User: The target is a DUF6415 family natural product biosynthesis protein from Streptomyces, possibly just one domain of it.

Target: MDWKQVYRSLDRLLGEDDHPQPTHIDHDAAEELAQRFRGAVMQLVHRGLRDDADRDPEAARLIALARELRDEELPSGAQQALGLLRRLGAVTVELVDRLESMGIIEGVSKC

Starting minibinder: MTKEEVIKAVKELIKEAEKSGDPNIQIIKEKLKVVLENLEKTDKPDQILIGEAMYIVLLTEYLAIINS

Computed backbone of the complex, before any changes:
Amino acid sequence: MDWKQVYRSLDRLLGEDDHPQPTHIDHDAAEELAQRFRGAVMQLVHRGLRDDADRDPEAARLIALARELRDEELPSGAQQALGLLRRLGAVTVELVDRLESMGIIEGVSKC
Amino acid sequence: MTKEEVIKAVKELIKEAEKSGDPNIQIIKEKLKVVLENLEKTDKPDQILIGEAMYIVLLTEYLAIINS
Repeated sequence: MDWKQVYRSLDRLLGEDDHPQPTHIDHDAAEELAQRFRGAVMQLVHRGLRDDADRDPEAARLIALARELRDEELPSGAQQALGLLRRLGAVTVELVDRLESMGIIEGVSKC
Repeated sequence: MTKEEVIKAVKELIKEAEKSGDPNIQIIKEKLKVVLENLEKTDKPDQILIGEAMYIVLLTEYLAIINS
């Protein structure tokens, strides 16, 4: 599985200066997306902890940040809600990358 | 989400992205194709989880663009 192309390129998108600024967002859809995101990032955290990822200081930092972001309520404003979702995305990408570099998950194809 | 649910969702978003001339949406579409290819190759739970996570990130950026 070659996830490296996907999440390296996503990291560039999440960090670009000319980010779109939404003027409207369906808040119920944003809530559903946030719940899916929180679930996915916490499954990655639990996956890492199965192999003691938190003994690595950077993975421990990412896990703590993921828990903090999971606990934030979704803001009601469109820009602030997108901001939380983008921060969840950034921590997800960094966590996948770190767990891959530690050999805990396979981000590159291995049959 | 199950593997099949993620694959369906990715295919639907690719279909919607194909309607746009926005170059950033076309970048998102190409990344969705990579996610789809990777998901179709695997039954490993870890790989399905990564695929779902990447789909959600791409959907977030897509929604940001179309709602700007």

What is the site like?

Model: It is a largely helical, hydrophobic surface, including the target's Leu10, Phe37, Leu44, Leu82 and Val96, with charges at Arg47 and Arg86. The binder meets it mainly through its second and third helices. All structures and outcomes here are predicted by computation rather than measured.

User: What does V57L do to the binder?

Model: The modelled interface deteriorates. Val57, in helix 3, rests against the target's Leu10 and Phe37, but the leucine candidate has no reliable pose. The longer side chain may not fit there.

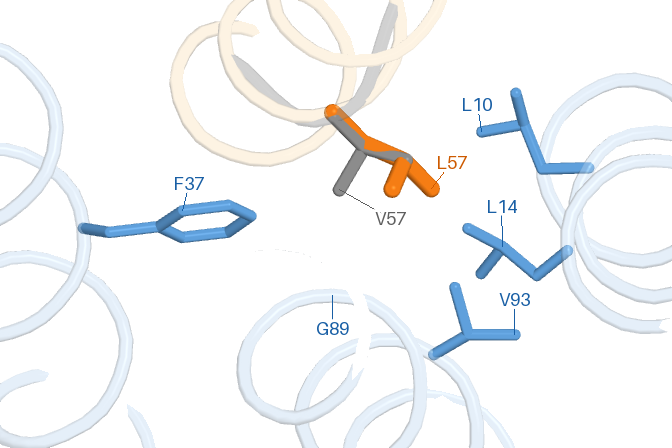
V57L overlaid on the parent pose near Leu10 and Phe37, with the old side chain gray, the new one orange and target residues blue. Dashes in these pictures mark polar contacts in a single prediction; the text goes by what most predictions agree on, which may be fewer bonds.

User: And T60S?

Model: This candidate's modelled interface also deteriorates. Thr60, a turn further along, touches the target's Leu85, and with serine the binder's placement becomes uncertain. Threonine's methyl group probably supplies useful packing.

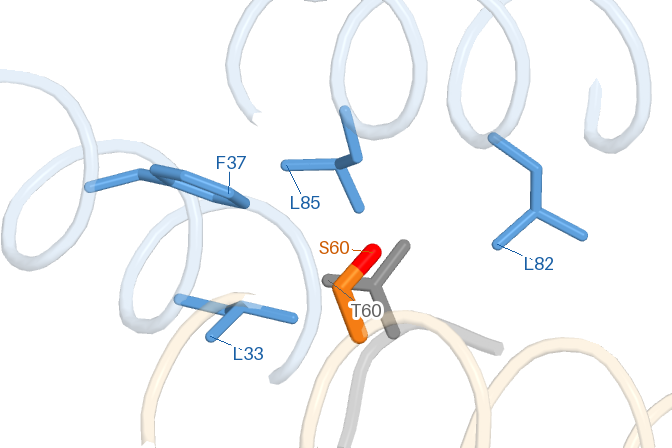
T60S with the target's Leu33, Phe37, Leu82 and Leu85.

User: How does V57T fare?

Model: The modelled interface deteriorates, leaving no dependable pose. Threonine keeps valine's shape but would bring a hydroxyl to the target's Leu10 and Phe37. Together with V57L, this suggests the position needs to be both compact and nonpolar.

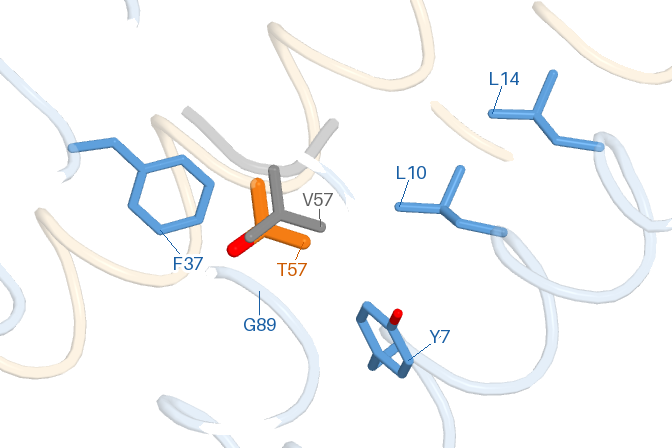
V57T with the target's Leu10, Leu14 and Phe37.

User: What about I50L?

Model: With leucine, the modelled interface deteriorates. Ile50, in helix 3, nestles against the target's Trp3, Val96 and Ile105, whereas the candidate cannot be placed with confidence. The two side chains are isomers, so branching seems to matter.

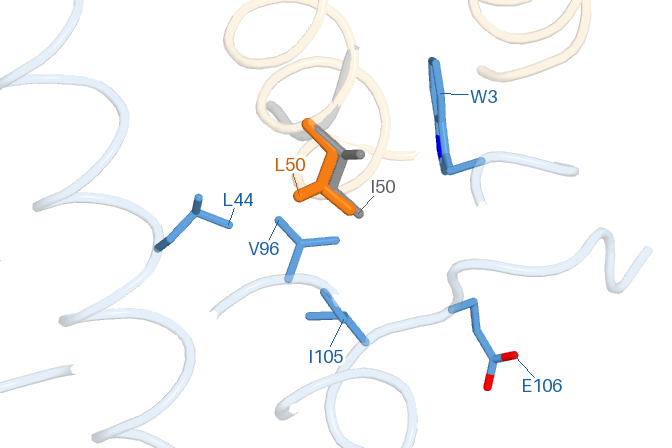
I50L overlaid on the parent pose near the target's Trp3, Val96 and Ile105.

User: And I50R?

Model: Again the modelled interface deteriorates, and no clear pose emerges. Arginine would bring a long, charged chain to a greasy patch that apparently prefers isoleucine's shape.

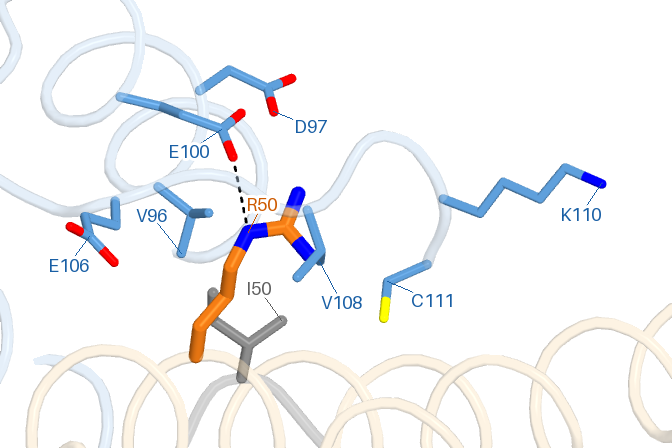
I50R with the target's Val96, Asp97, Glu100 and Glu106.

User: What happens with L49T?

Model: The mutation makes the modelled interface deteriorate. Leu49, in helix 3, lies across the target's Ala40, Gln43 and Leu44. Shorter, more polar threonine plausibly cannot cover them, though the pose is too uncertain to tell.

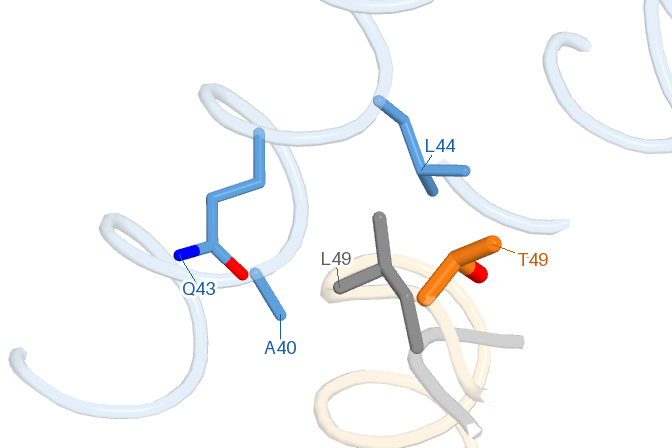
L49T overlaid on the parent pose near the target's Ala40, Gln43 and Leu44.

User: What comes of A64K?

Model: The modelled interface deteriorates. Ala64, late in helix 3, touches the target's Leu82, and the lysine candidate lacks a trustworthy pose. A positive charge may be unwelcome so near the target's Arg86.

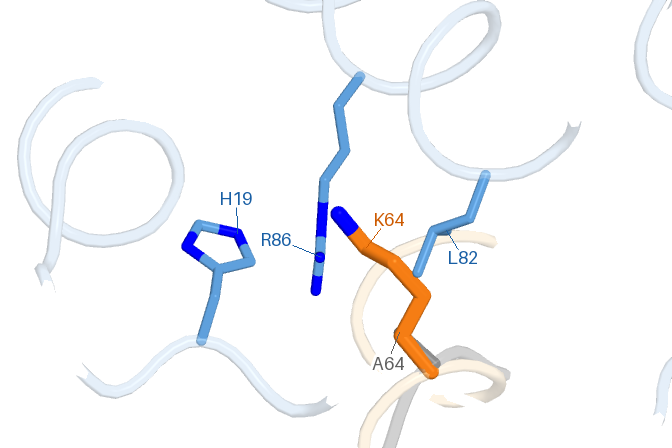
A64K overlaid on the parent pose near the target's His19, Leu82 and Arg86.

User: How about N38W?

Model: Here the modelled interface deteriorates. Asn38, in helix 2, sits against the target's Met1 and Trp3. Tryptophan may be too bulky for that spot, but without a firm pose this is only an inference.

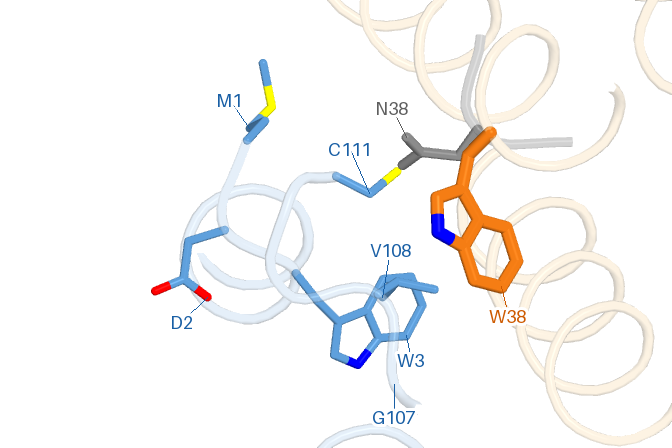
N38W with the target's Met1, Trp3 and Val108.

User: And N38R with S68N?

Model: The pair makes the modelled interface deteriorate. In the parent sequence, Asn38 meets the target's Met1 and Trp3, and the terminal Ser68 meets its Pro20. The candidate has no convincing pose, and neither mutation can be singled out.

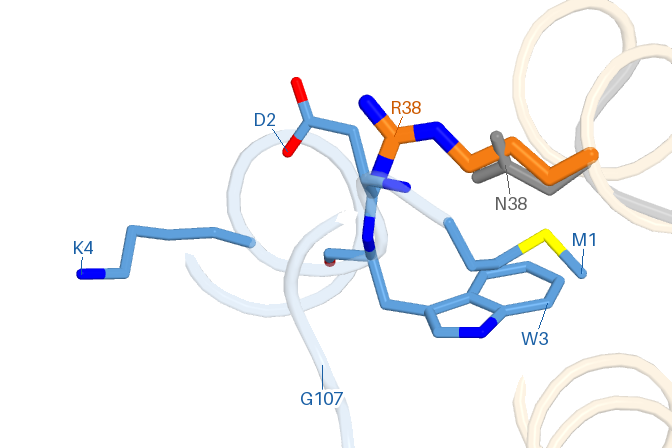
N38R overlaid on the parent pose near the target's Met1, Asp2, Trp3 and Lys4.

User: What does Q47K do?

Model: The modelled interface deteriorates. Gln47, in helix 3, only grazes the target's Trp3, Glu106 and Gly107, yet lysine leaves the pose unresolved. Such faint contacts do not explain the result.

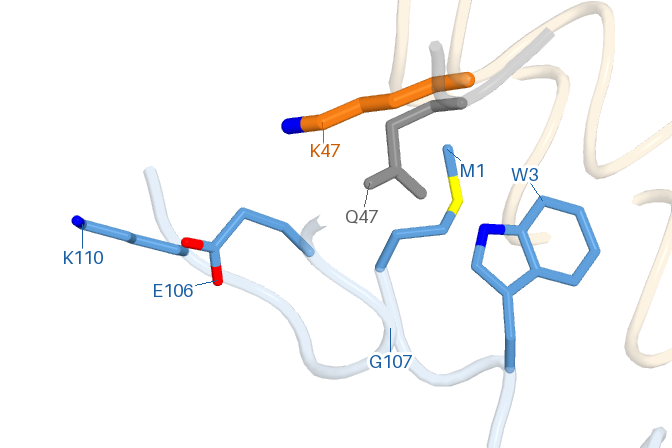
Q47K overlaid on the parent pose near the target's Trp3, Glu106 and Gly107.

User: What about I56S?

Model: The modelled interface improves greatly, and this candidate becomes the parent sequence. Ile56, in helix 3, presses on the target's Leu33, Arg36 and Phe37, while serine keeps only Phe37. Elsewhere, the binder's Met1 reaches the target's Arg36, and its Lys31 trades contact with the target's Ser9 for a hydrogen bond to the Gln5 backbone. A smaller side chain may relieve crowding and let the helix settle.

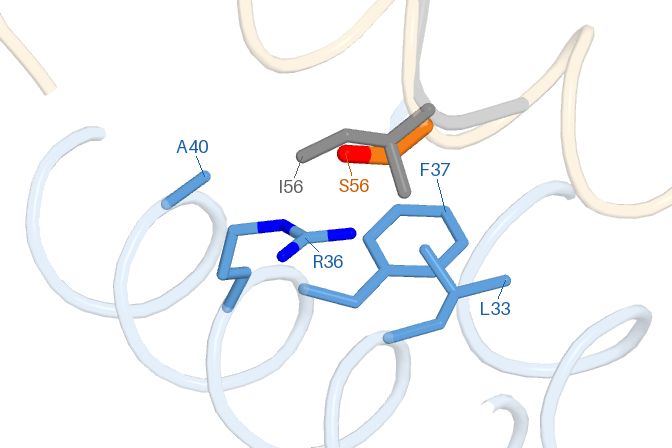
I56S with the target's Leu33, Arg36, Phe37 and Ala40.

User: How does L49F fare on that parent sequence?

Model: Its modelled interface deteriorates. Phenylalanine retains the target's Gln43 but loses Ala40 and Leu44. Since threonine also does worse here, leucine's particular size and shape seem to suit this surface.

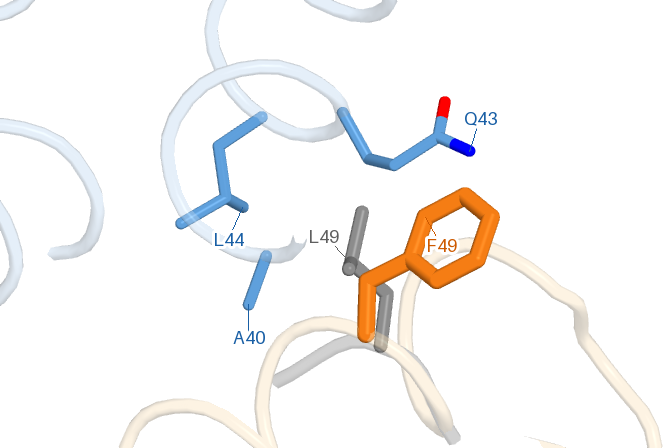
L49F with the target's Ala40, Gln43 and Leu44.

User: And A64V?

Model: With valine the modelled interface improves, so the mutation joins I56S in the parent sequence. Alanine reaches only the target's Leu82, while valine adds Pro20 and Arg86. A short, nonpolar branch probably fills spare room without lysine's length or charge.

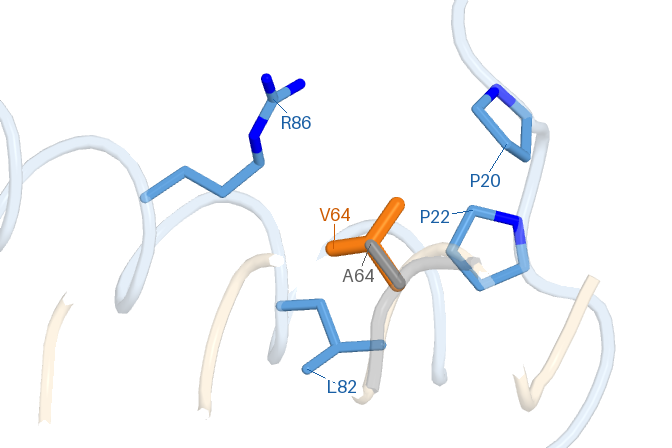
A64V with the target's Pro20, Pro22, Leu82 and Arg86.

User: What happens with I66L?

Model: The modelled interface is essentially unchanged, and the parent sequence stays. Ile66, near the end of helix 3, has no consistent target contact. In a shifted pose, leucine touches the target's Leu10 and the binder's Leu63 meets the target's Ile25, but these additions bring no clear predicted benefit.

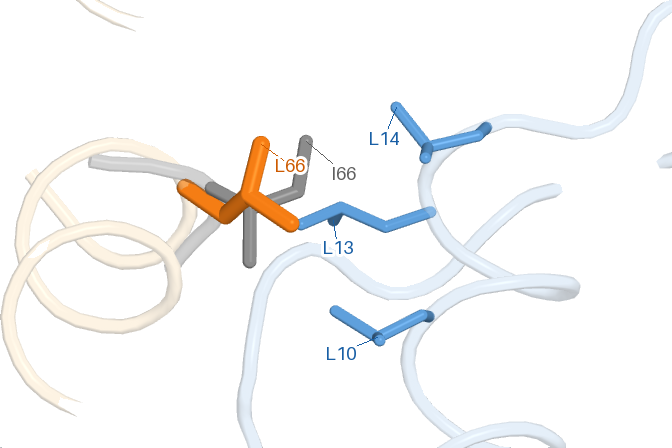
I66L near the target's Leu10, Leu13 and Leu14, with the old binder overlaid on the new pose.

User: What about N38Y with D46W?

Model: The modelled interface deteriorates sharply. Position 38 leaves the target's Met1 and Trp3, with tyrosine instead touching Gly107 and Val108 and hydrogen bonding to the Glu106 backbone. Trp46, at the start of helix 3, still contacts the target's Arg47 and Ile105 but cannot make aspartate's salt bridge to Arg47. As the pose shifts, the binder's Ile50 gains the target's Leu44, while Leu49 loses both that residue and Ala40. The missing salt bridge and added bulk may each contribute, but their effects cannot be separated.

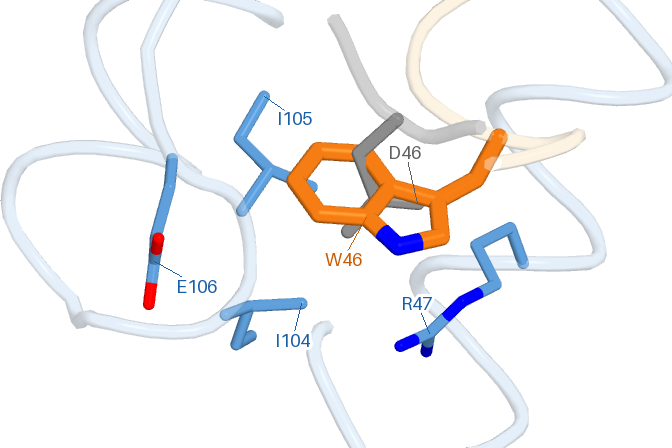
D46W with the target's Arg47, Ile104, Ile105 and Glu106.

User: And V34K with A53L?

Model: Together they make the modelled interface improve, and both are carried forward. In helix 2, Val34 rests on the target's Val6, whereas lysine merely brushes Ser109. In helix 3, Ala53 hardly reaches the target's Phe37, Leu44 and Thr92, while leucine packs against all three plus Ala40 and Val41. The pose shifts, bringing the binder's Lys31 and Met54 onto the target's Cys111. Filling a hydrophobic hollow is a plausible explanation, though neither mutation is tested alone.

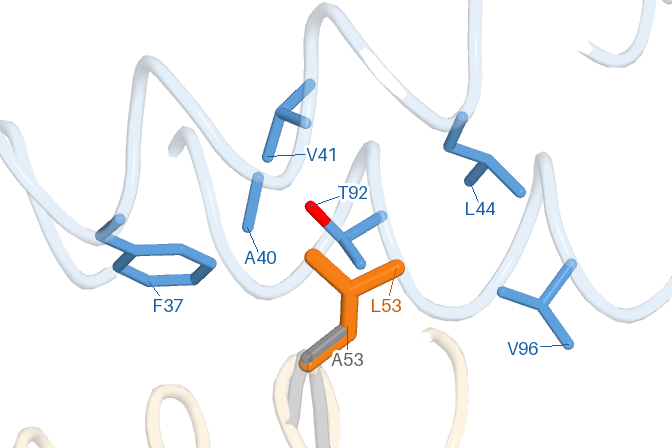
A53L near the target's Phe37, Ala40, Val41, Leu44 and Thr92, with the old binder overlaid on the new pose.

User: Which design is best overall?

Model: The one carrying V34K, A53L, I56S and A64V. Its modelled interface is greatly improved over the start and is predicted with confidence.

Final sequence: MTKEEVIKAVKELIKEAEKSGDPNIQIIKEKLKKVLENLEKTDKPDQILIGELMYSVLLTEYLVIINS

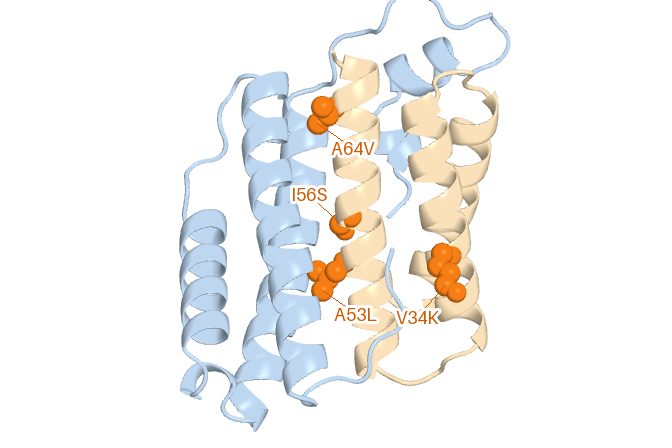
The final complex, with the target pale blue, the binder pale orange and side chains that differ from the start as orange spheres.

User: So what does this target want from a binder?

Model: The predictions favor a closely fitted, mostly nonpolar face on helix 3. In the final model, the binder's Leu49 covers the target's Ala40, Gln43 and Leu44, and Ile50 meets Val96, Ile105 and Val108. Leu53, introduced alongside Lys34, fills the space by the target's Phe37 and Val41. The binder does best with small serine at 56, compact valine at 57 and 64, and threonine at 60. Flanking salt bridges join its Asp46 and Glu61 to the target's Arg47 and Arg86, and its Lys44 to Glu106, though none is tested in isolation.

The predictions disfavor positive charge at binder positions 47, 50 and 64, bulky residues at 38, and a return to isoleucine at 56. Even conservative swaps at 50, 57 and 60 fare worse on the starting design, as do smaller and larger replacements for Leu49, so matching the surface's shape appears to matter more than simply adding hydrophobic bulk.